Reshaping a nanobody against a putative quinol monooxygenase

The target was a putative quinol monooxygenase from Planomonospora, possibly a single domain of the full protein. The site was a mostly helical surface where methionine and leucine side chains lay among polar and charged ones, including several arginines.

Target sequence: MTDDTLLLRATFQIREEALEAFTDHARALVDAARSEKGVLSYEVLQDPDRPGRYVFLEEYADDDAMRTHMASELVQSYLRRLPRWLAAPATARVGGVRPLDRFSIDPA

Starting nanobody sequence: QVQLVESGGGLVQAGGSLRLSCAASRSDFEINIMGWYRQAPGKQRELVADILRNGSTEYADSVKGRFTIARDNAKNTAYLQMNSLKPEDTAVYYCNAINIWRYLTSLWGQGTQVTVSS

This is the structural model for those sequences.
Amino acid sequence: MTDDTLLLRATFQIREEALEAFTDHARALVDAARSEKGVLSYEVLQDPDRPGRYVFLEEYADDDAMRTHMASELVQSYLRRLPRWLAAPATARVGGVRPLDRFSIDPA
Amino acid sequence: QVQLVESGGGLVQAGGSLRLSCAASRSDFEINIMGWYRQAPGKQRELVADILRNGSTEYADSVKGRFTIARDNAKNTAYLQMNSLKPEDTAVYYCNAINIWRYLTSLWGQGTQVTVSS
């Protein structure tokens, strides 16, 4: 049994006319994911210099947590709409990460 | 390598019927969503119908009541029954399949011409 967490990075280029629908759905995904068992982090980021380009950064405790999230109603709804929202092919990379040292600088 | 094999298009008079088929070249992997899009000359590709592995379907308003989508999960095959065809249904119909299990991936068929004459 591997104890590696999974890190998923997915990139989407969204058509201008679909931005509102996409961002509404993305907000719902983030809100739901934060309460899911085994979802360690879930963020949606926009590149400020590339309008319509969004990156999902997702961290899962194990394969089961990721599989459960991907099977959820919100993810299925997102995926069935995605071909209509995309201006370019979506891409994703997923892999296990070994435990890393933590580094921090405290705020003043 | 997986490919989508489409069949069933052709020329039909208004009011007629056609049945499109779309089969994945392999069935040893899970496809979550299968669907059909269409594209008329000069227009963007638009959704016609899709179906989830659990049987849940969605249809474009313009085809509701006339088109029915179904799938055979064991064969990774989808079917689109198109009844009461209209000239405005004329387009190239593309099968689409989305697999989300290990990787976010999608496949598109090469397209099947459907022509409806009055």
């Amino acid at each position: 049994m591997t104890d590696d967490t999974l890190l998923l990075r997915a990139t989407f280029q969204i058509r201008e006319e679909a931005l509102e629908a996409f961002t509404d759905h993305a907000r719902a995904l983030v809100d739901a994911a934060r309460s899911e068992k085994g979802v360690l982090s879930y963020e949606v980021l926009q590149d400020p210099d590339r309008p319509g380009r969004y990156v999902f950064l997702e961290e899962y405790a194990d394969d089961d947590a990721m599989r459960t999230h991907m099977a959820s109603e919100l993810v299925q709804s997102y995926l069935r709409r995605l071909p209509r929202w995309l201006a370019a092919p979506a891409t994703a990379r997923v892999g296990g990460v070994r435990p890393l040292d933590r580094f921090s600088i405290d705020p003043a | 390598q997986v490919q989508l094999v489409e069949s069933g298009g052709g020329l039909v008079q208004a009011g007629g019927s056609l049945r499109l088929s779309c089969a994945a070249s392999r069935s040893d992997f899970e496809i979550n969503i299968m669907g059909w899009y269409r594209q008329a000359p000069g227009k963007q590709r638009e959704l016609v119908a899709d179906i989830l592995r659990n049987g849940s379907t969605e249809y474009a308003d313009s085809v509701k009541g006339r088109f029915t989508i179904a799938r055979d999960n064991a064969k990774n095959t989808a079917y689109l029954q198109m009844n009461s065809l209209k000239p405005e249904d004329t387009a190239v119909y593309y099968c689409n399949a989305i697999n989300i299990w290990r990787y976010l991936t999608s496949l598109w068929g090469q397209g099947t011409q459907v022509t409806v004459s009055s």

Residues were numbered sequentially along each chain, without an antibody numbering scheme. Nothing was measured in the laboratory: every structure and outcome was computed. Each round made substitutions in the best nanobody so far, called the baseline, and compared the variant with it.

Round 1 introduced D50G/L52F in the binder's CDR2 loop. Asp50 and Leu52 both lay against the target's Arg80, with Asp50 forming a salt bridge to it. Our calculations indicated that the pair strongly disfavored complex formation, and the starting design remained the baseline. The variant could not be placed reliably on the target. Glycine removed a charge partner for Arg80 and phenylalanine may have crowded it, so either could have been responsible.

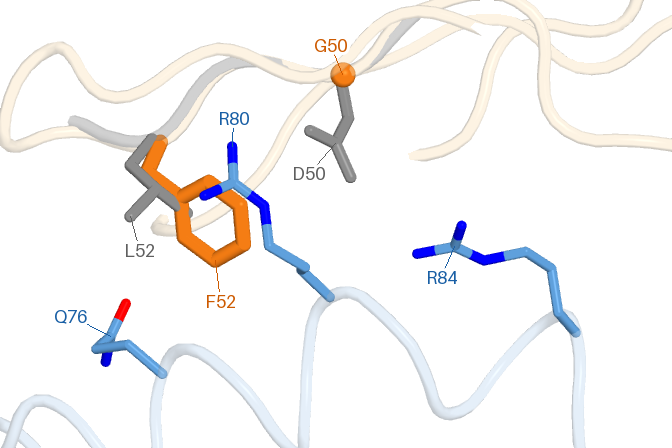
D50G/L52F is overlaid on the baseline pose near the target's Gln76, Arg80 and Arg84, with old side chains gray, new ones orange and target residues blue. In every panel, a dashed line is a polar contact in that particular model; the text goes by what most predictions agree on, which may be fewer bonds.

Round 2 made N32D/I33V in CDR1. Asn32 only grazed the target's Gln76, while Ile33 rested on its Leu79 and Arg80. After these substitutions, the binder was predicted to bind tighter, and the variant became the baseline. Asp32 hydrogen-bonded to Gln76 and packed against both it and Leu79. Val33 kept the isoleucine's partners, and the binder's Leu52 now reached Gln76 too. A shorter side chain at 33 may have let the loop settle closer, although the two effects were not separated.

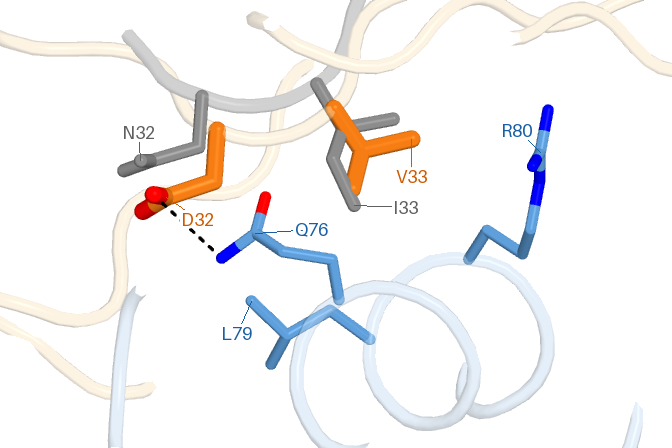
N32D/I33V is shown with the target's Gln76, Leu79 and Arg80.

Round 3 tried W101Y/T105G in CDR3. Trp101 lay across the target's Met66, Arg67 and Met70, and Thr105 had no lasting contact. Judged against the baseline, the variant's modelled hold was firmer, so both substitutions were kept. Tyr101 hydrogen-bonded to the target's Asp63 and Arg67 and packed on Asp63, Met66 and Arg67, while Gly105 made no steady contact. A ring tipped with a hydroxyl plausibly suited this mix of greasy and charged neighbors, though the glycine could also have helped by altering the loop.

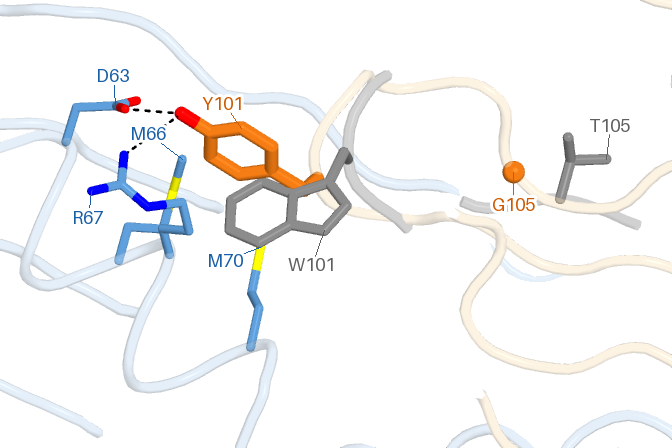
W101Y/T105G is shown with the target's Asp63, Met66, Arg67 and Met70.

Round 4 combined N54S in CDR2 with L104F in CDR3. Neither old residue touched the target consistently in this baseline. The predicted outcome for engagement of the target was an improvement, and the pair was carried forward. Ser54 just brushed the target's Glu73, and Phe104 had no stable partner. Elsewhere, the binder's Tyr101 stopped packing on Asp63, and its Arg102 came near the like-charged Arg67 of the target. These contacts did not explain the gain.

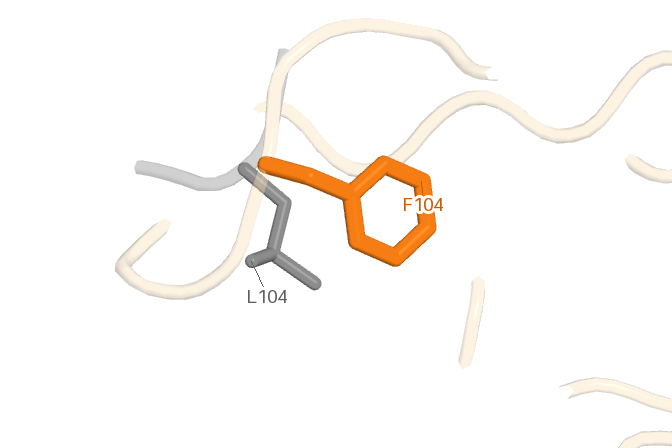
L104F is shown with no target residue close enough to draw.

Round 5 tested F29I/S56D. Phe29 in CDR1 had no regular contact, whereas Ser56 in CDR2 hydrogen-bonded to the target's Arg80, partly through a backbone interaction. The calculations suggested that the pair was roughly neutral toward complex formation, and it was not kept. Asp56 preserved the backbone bond and formed a salt bridge with Arg80, while Ile29 stayed out of the interface. The bridge may have added little because the binder's Asp50 and Glu58 already paired with that arginine.

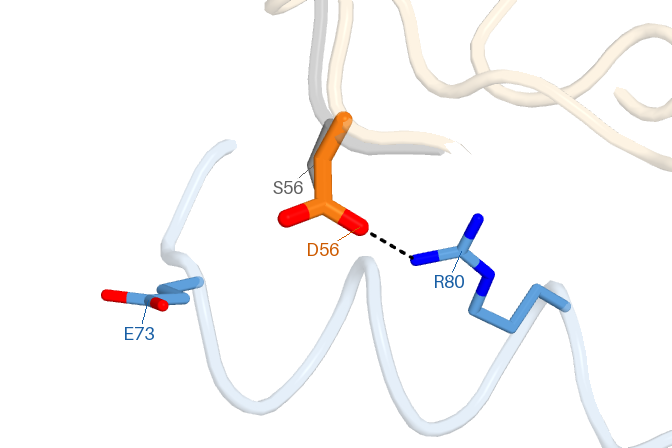
S56D is shown with the target's Glu73 and Arg80.

Round 6 introduced T57V/I98P. Thr57 in CDR2 made only glancing contact with the target's Arg80, and Ile98 in CDR3 sat on its Leu79 and Pro83. With these changes, the binder was expected to bind far more loosely, and the baseline stood. No dependable pose emerged. Proline was the likelier cause, since it would shrink a hydrophobic contact and constrain the backbone at the base of CDR3, but it was not tested alone.

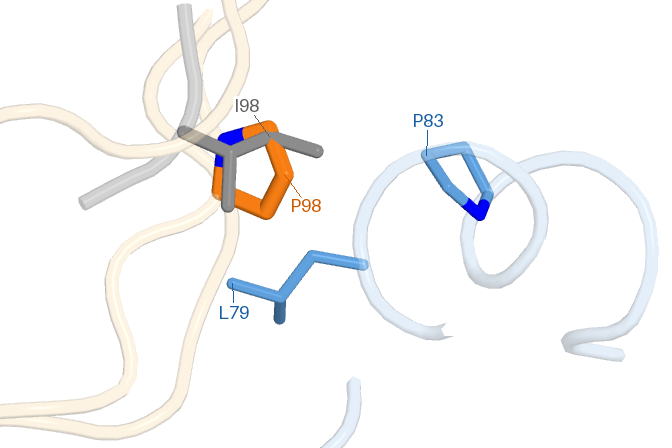
I98P is shown with the target's Leu79 and Pro83.

Round 7 made V33I/Y101L. Val33 touched the target's Leu79 and Arg80, while Tyr101 hydrogen-bonded to its Asp63 and packed on Met66 and Arg67. Relative to the baseline, the computed hold was looser, and the variant was dropped. Leu101 reached only Met66 and Met70, giving up the charged partners. Ile33 kept the valine's contacts, but the binder's Asp32 and Ile98 both came off Leu79. Extra bulk at 33 may have displaced those neighbors, and the missing ring at 101 may also have mattered.

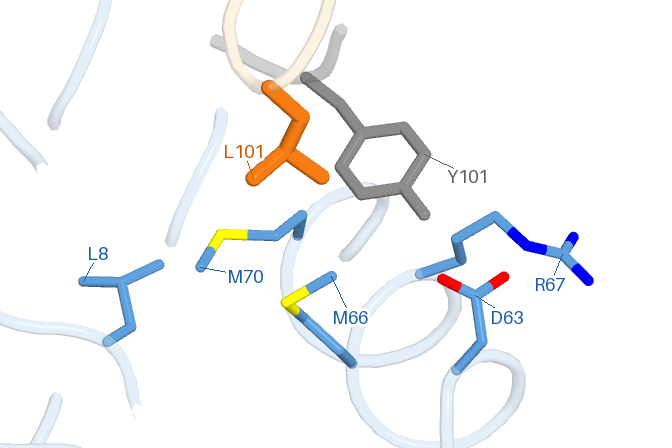
Y101L is shown with the target's Leu8, Asp63, Met66, Arg67 and Met70.

Round 8 paired L52F with I100E. Leu52 lay against the target's Gln76 and Arg80, and Ile100 in CDR3 covered its Met70 and Leu79. The predicted result for engagement was a large loss, so neither substitution was retained. The variant found no convincing position on the target. Burying a carboxylate against methionine and leucine would probably be costly, but Phe52, also present in round 1, was equally open to suspicion.

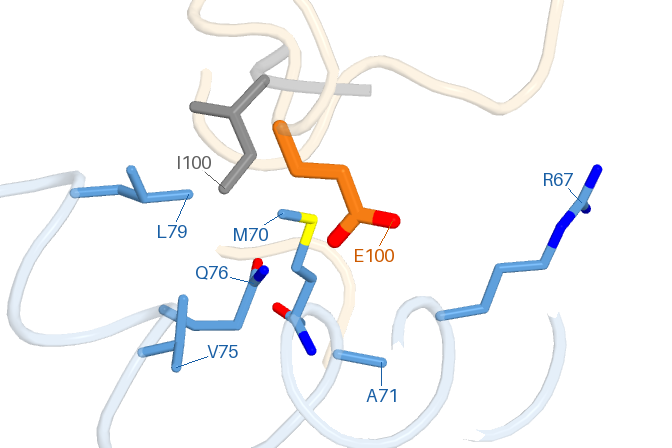
I100E is overlaid on the baseline pose near the target's Arg67, Met70, Ala71, Val75, Gln76 and Leu79.

Round 9 tried S54K/I98E. Ser54 skimmed the target's Glu73, and Ile98 packed on its Leu79 and Pro83. Our calculations indicated that these substitutions strongly disfavored the complex, leaving the baseline unchanged. The pose was too uncertain for contacts to be assigned. Lysine might in principle have paired with Glu73, but any such benefit was probably outweighed by placing glutamate on a nonpolar patch.

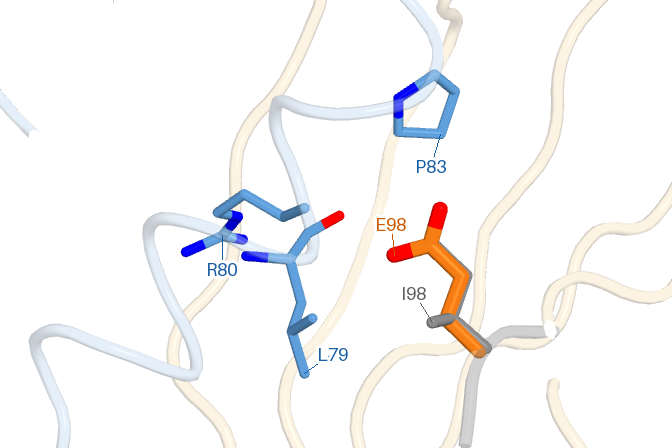
I98E is overlaid on the baseline pose near the target's Leu79, Arg80 and Pro83.

Round 10 tested I51Y/N96H. Ile51 in CDR2 was in marginal contact with the target's Arg80, as was Asn96 in CDR3 with its Pro83. Afterward, the binder was predicted to bind more loosely, and the pair was set aside. Tyr51 remained marginal, but His96 packed on Pro83. The binder also gained a salt bridge from Glu30 to the target's Arg67 and a hydrogen bond from Ser54 to its Glu73. The added contacts did not account for the decline, though the larger side chains might have strained the nanobody itself.

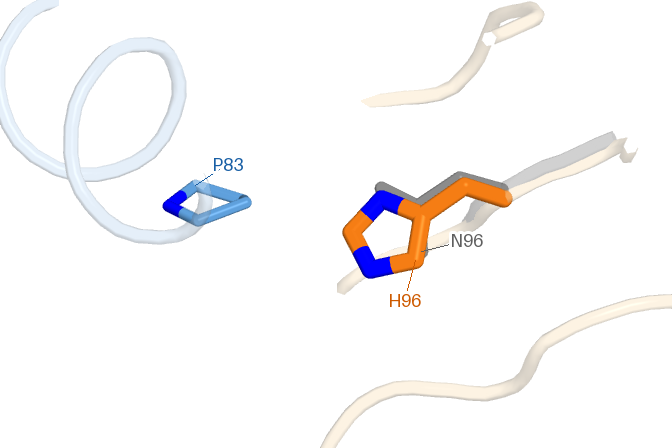
N96H is shown with the target's Pro83.

Round 11 made V33I/Y101W, restoring two starting residues. Val33 rested on the target's Leu79 and Arg80, and Tyr101 engaged its Asp63, Met66 and Arg67. Compared with the baseline, the modelled hold was looser, and the reversions were discarded. Ile33 had the same partners as valine, while Trp101 kept Met66 and Arg67 but lost the bond to Asp63. Packing also disappeared between the binder's Tyr37, Leu52 and Ile98 and the target's Arg84, Gln76 and Leu79, respectively. Both variants that restored Ile33 had thus pulled Ile98 off Leu79, hinting that valine fitted better.

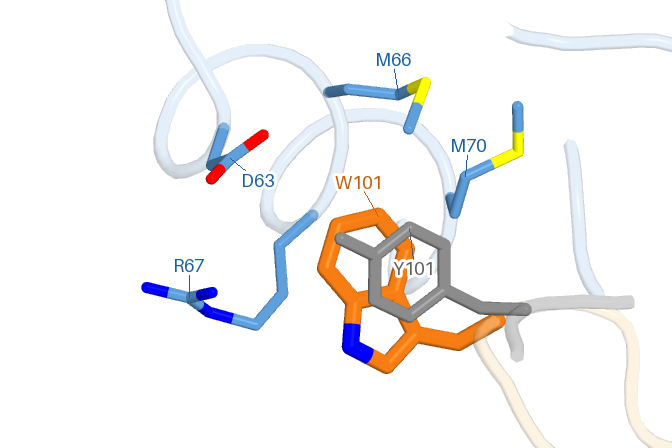
Y101W is shown with the target's Asp63, Met66, Arg67 and Met70.

Round 12 introduced F29V/I100A. Phe29 had no persistent partner, and Ile100 packed on the target's Met70 and Leu79. The computed outcome for engagement was essentially no change, so the baseline was retained. Val29 stayed clear of the target, and Ala100 still touched both of the isoleucine's partners, suggesting that a small nonpolar group sufficed. The binder's Tyr101 lost its hydrogen bond to Asp63 and its packing on Arg67, so those contacts did not appear indispensable.

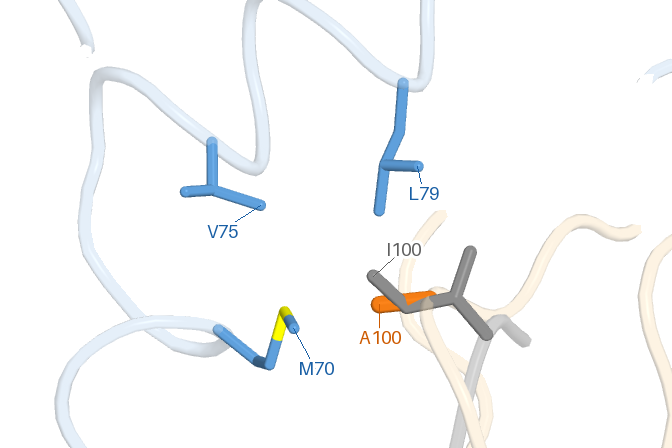
I100A is shown with the target's Met70, Val75 and Leu79.

Round 13 tried D32T/D50F. Asp32 hydrogen-bonded to the target's Gln76 and packed on it and Leu79, while Asp50 was salt-bridged to its Arg80. The calculations showed the pair weighing heavily against complex formation, and it was not adopted. No trustworthy arrangement of the complex was obtained. Both small glycine and bulky phenylalanine at 50 had now accompanied this result, which pointed to a need for the carboxylate, although each came with another substitution.

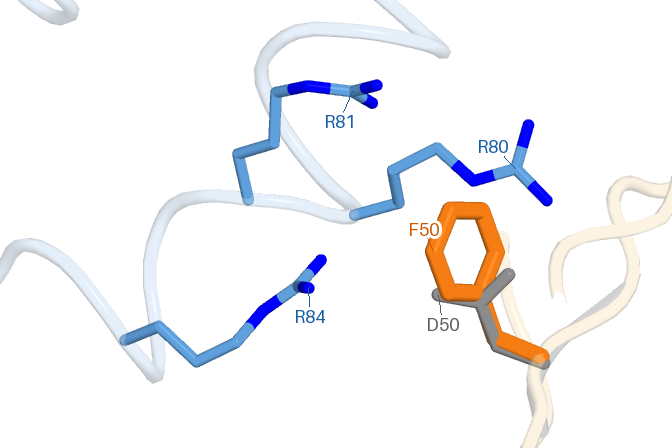
D50F is overlaid on the baseline pose near the target's Arg80, Arg81 and Arg84.

Round 14 combined I98K/Y101L. Ile98 covered the target's Leu79 and Pro83, and Tyr101 contacted its Asp63, Met66 and Arg67. So altered, the binder was expected to bind much more loosely, and the baseline stayed. The variant had no well-defined pose. Because Leu101 had still allowed one in round 7, lysine was the stronger suspect. Proline, glutamate and lysine at 98 had all appeared in severe losses, consistent with a need for hydrophobic bulk there.

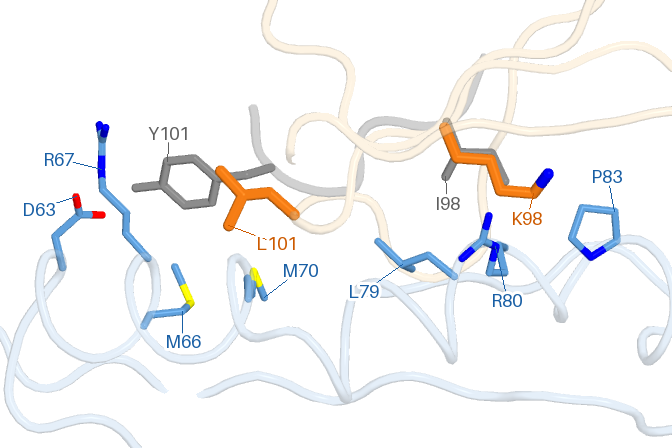
I98K/Y101L is overlaid on the baseline pose near the target's Asp63, Met66, Arg67, Met70, Leu79, Arg80 and Pro83.

Round 15 made D32H/L52D. Asp32 bonded to the target's Gln76 and touched its Leu79, while Leu52 packed on Gln76 and Arg80. Set against the baseline, the predicted hold was far looser, and the variant was rejected. His32 kept Leu79 but lost Gln76. Asp52 still touched Gln76 and traded its packing on Arg80 for a salt bridge. That bridge evidently did not compensate, perhaps because it crowded acidic groups together and removed nonpolar cover from the arginine's long side chain.

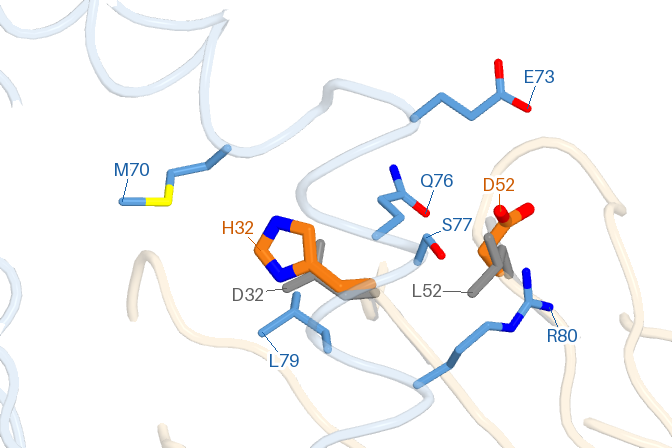
D32H/L52D is shown with the target's Met70, Glu73, Gln76, Ser77, Leu79 and Arg80.

Round 16 tested L52V/Y101F. Leu52 leaned on the target's Gln76 and Arg80, and Tyr101 packed on its Met66 and Arg67 while bonding to Asp63. The modelled effect on engagement was a loss, and the pair was left behind. Val52 kept the same partners, and Phe101 added Met70 but had no hydroxyl for Asp63. The binder also gained hydrogen bonds from Ser54 to Glu73 and, through backbone, from Asp50 to Arg80. Since round 12 had tolerated losing the Asp63 bond, the shorter side chain at 52 may have shared the blame.

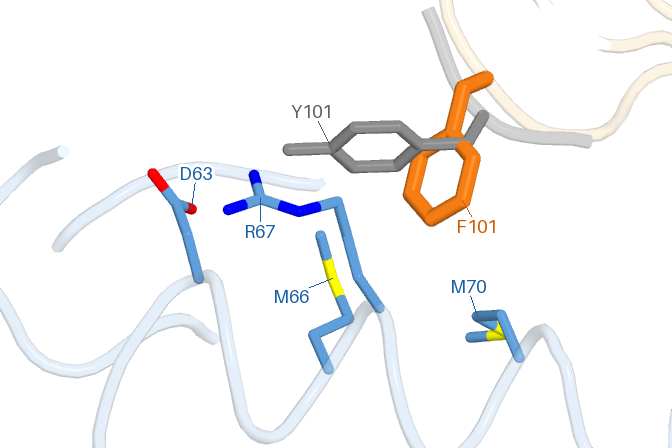
Y101F is shown with the target's Asp63, Met66, Arg67 and Met70.

Round 17 introduced S56D/Y103G. Ser56 hydrogen-bonded to the target's Arg80, and Tyr103 in CDR3 had no steady contact in this baseline. Our calculations indicated that the pair favored complex formation, and it became the new baseline. Asp56 again kept the backbone bond and formed a salt bridge to Arg80, while Gly103 had no stable partner. The binder's Tyr101 regained its packing on Asp63, and its Arg102 moved away from the target's Arg67. S56D had been neutral alongside F29I, so glycine may have helped by letting CDR3 relax, alone or together with the new bridge.

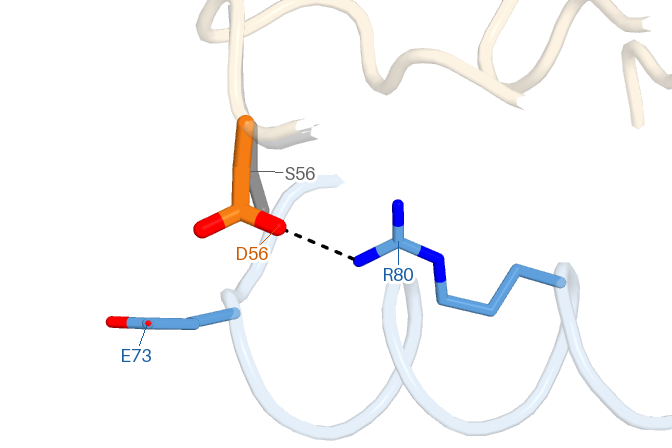
S56D is shown with the target's Glu73 and Arg80.

That variant was the best overall. It carried N32D/I33V/N54S/S56D/W101Y/Y103G/L104F/T105G, had a confidently modelled interface and was predicted to bind far better than the starting design.

Final nanobody sequence: QVQLVESGGGLVQAGGSLRLSCAASRSDFEIDVMGWYRQAPGKQRELVADILRSGDTEYADSVKGRFTIARDNAKNTAYLQMNSLKPEDTAVYYCNAINIYRGFGSLWGQGTQVTVSS

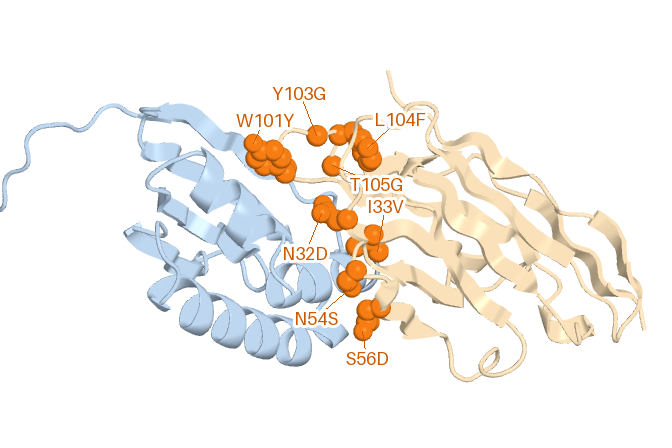
The final complex is shown with the target pale blue, the binder pale orange and side chains that differ from the start as orange spheres.

The predictions favored a binder that surrounded the target's Arg80 with both charge and nonpolar packing. Asp50, Asp56 and Glu58 supplied the salt bridges, with Glu58 also reaching Arg81, while Val33 and Leu52 lay along the arginine and Asp32 bonded to nearby Gln76. The target's Met70, Leu79 and Pro83 appeared to want hydrophobic partners: isoleucine at binder position 98, and isoleucine or alanine at 100. Tyrosine was the preferred residue at 101, spanning the target's Asp63, Met66, Arg67 and Met70, with the binder's Arg102 also pairing with Asp63. The framework residues Tyr37 and Leu47 supported the target's Arg84.

With the caveat that substitutions were always tested in pairs, the predictions argued against removing Asp32 or Asp50, replacing Leu52 or Tyr101, enlarging positions 33, 51 or 96, putting charge at 98 or 100, or placing proline at 98. They also favored exploring loop positions with little direct contact, such as 103 to 105, and judging any new salt bridge or hydrogen bond by what was given up to make it.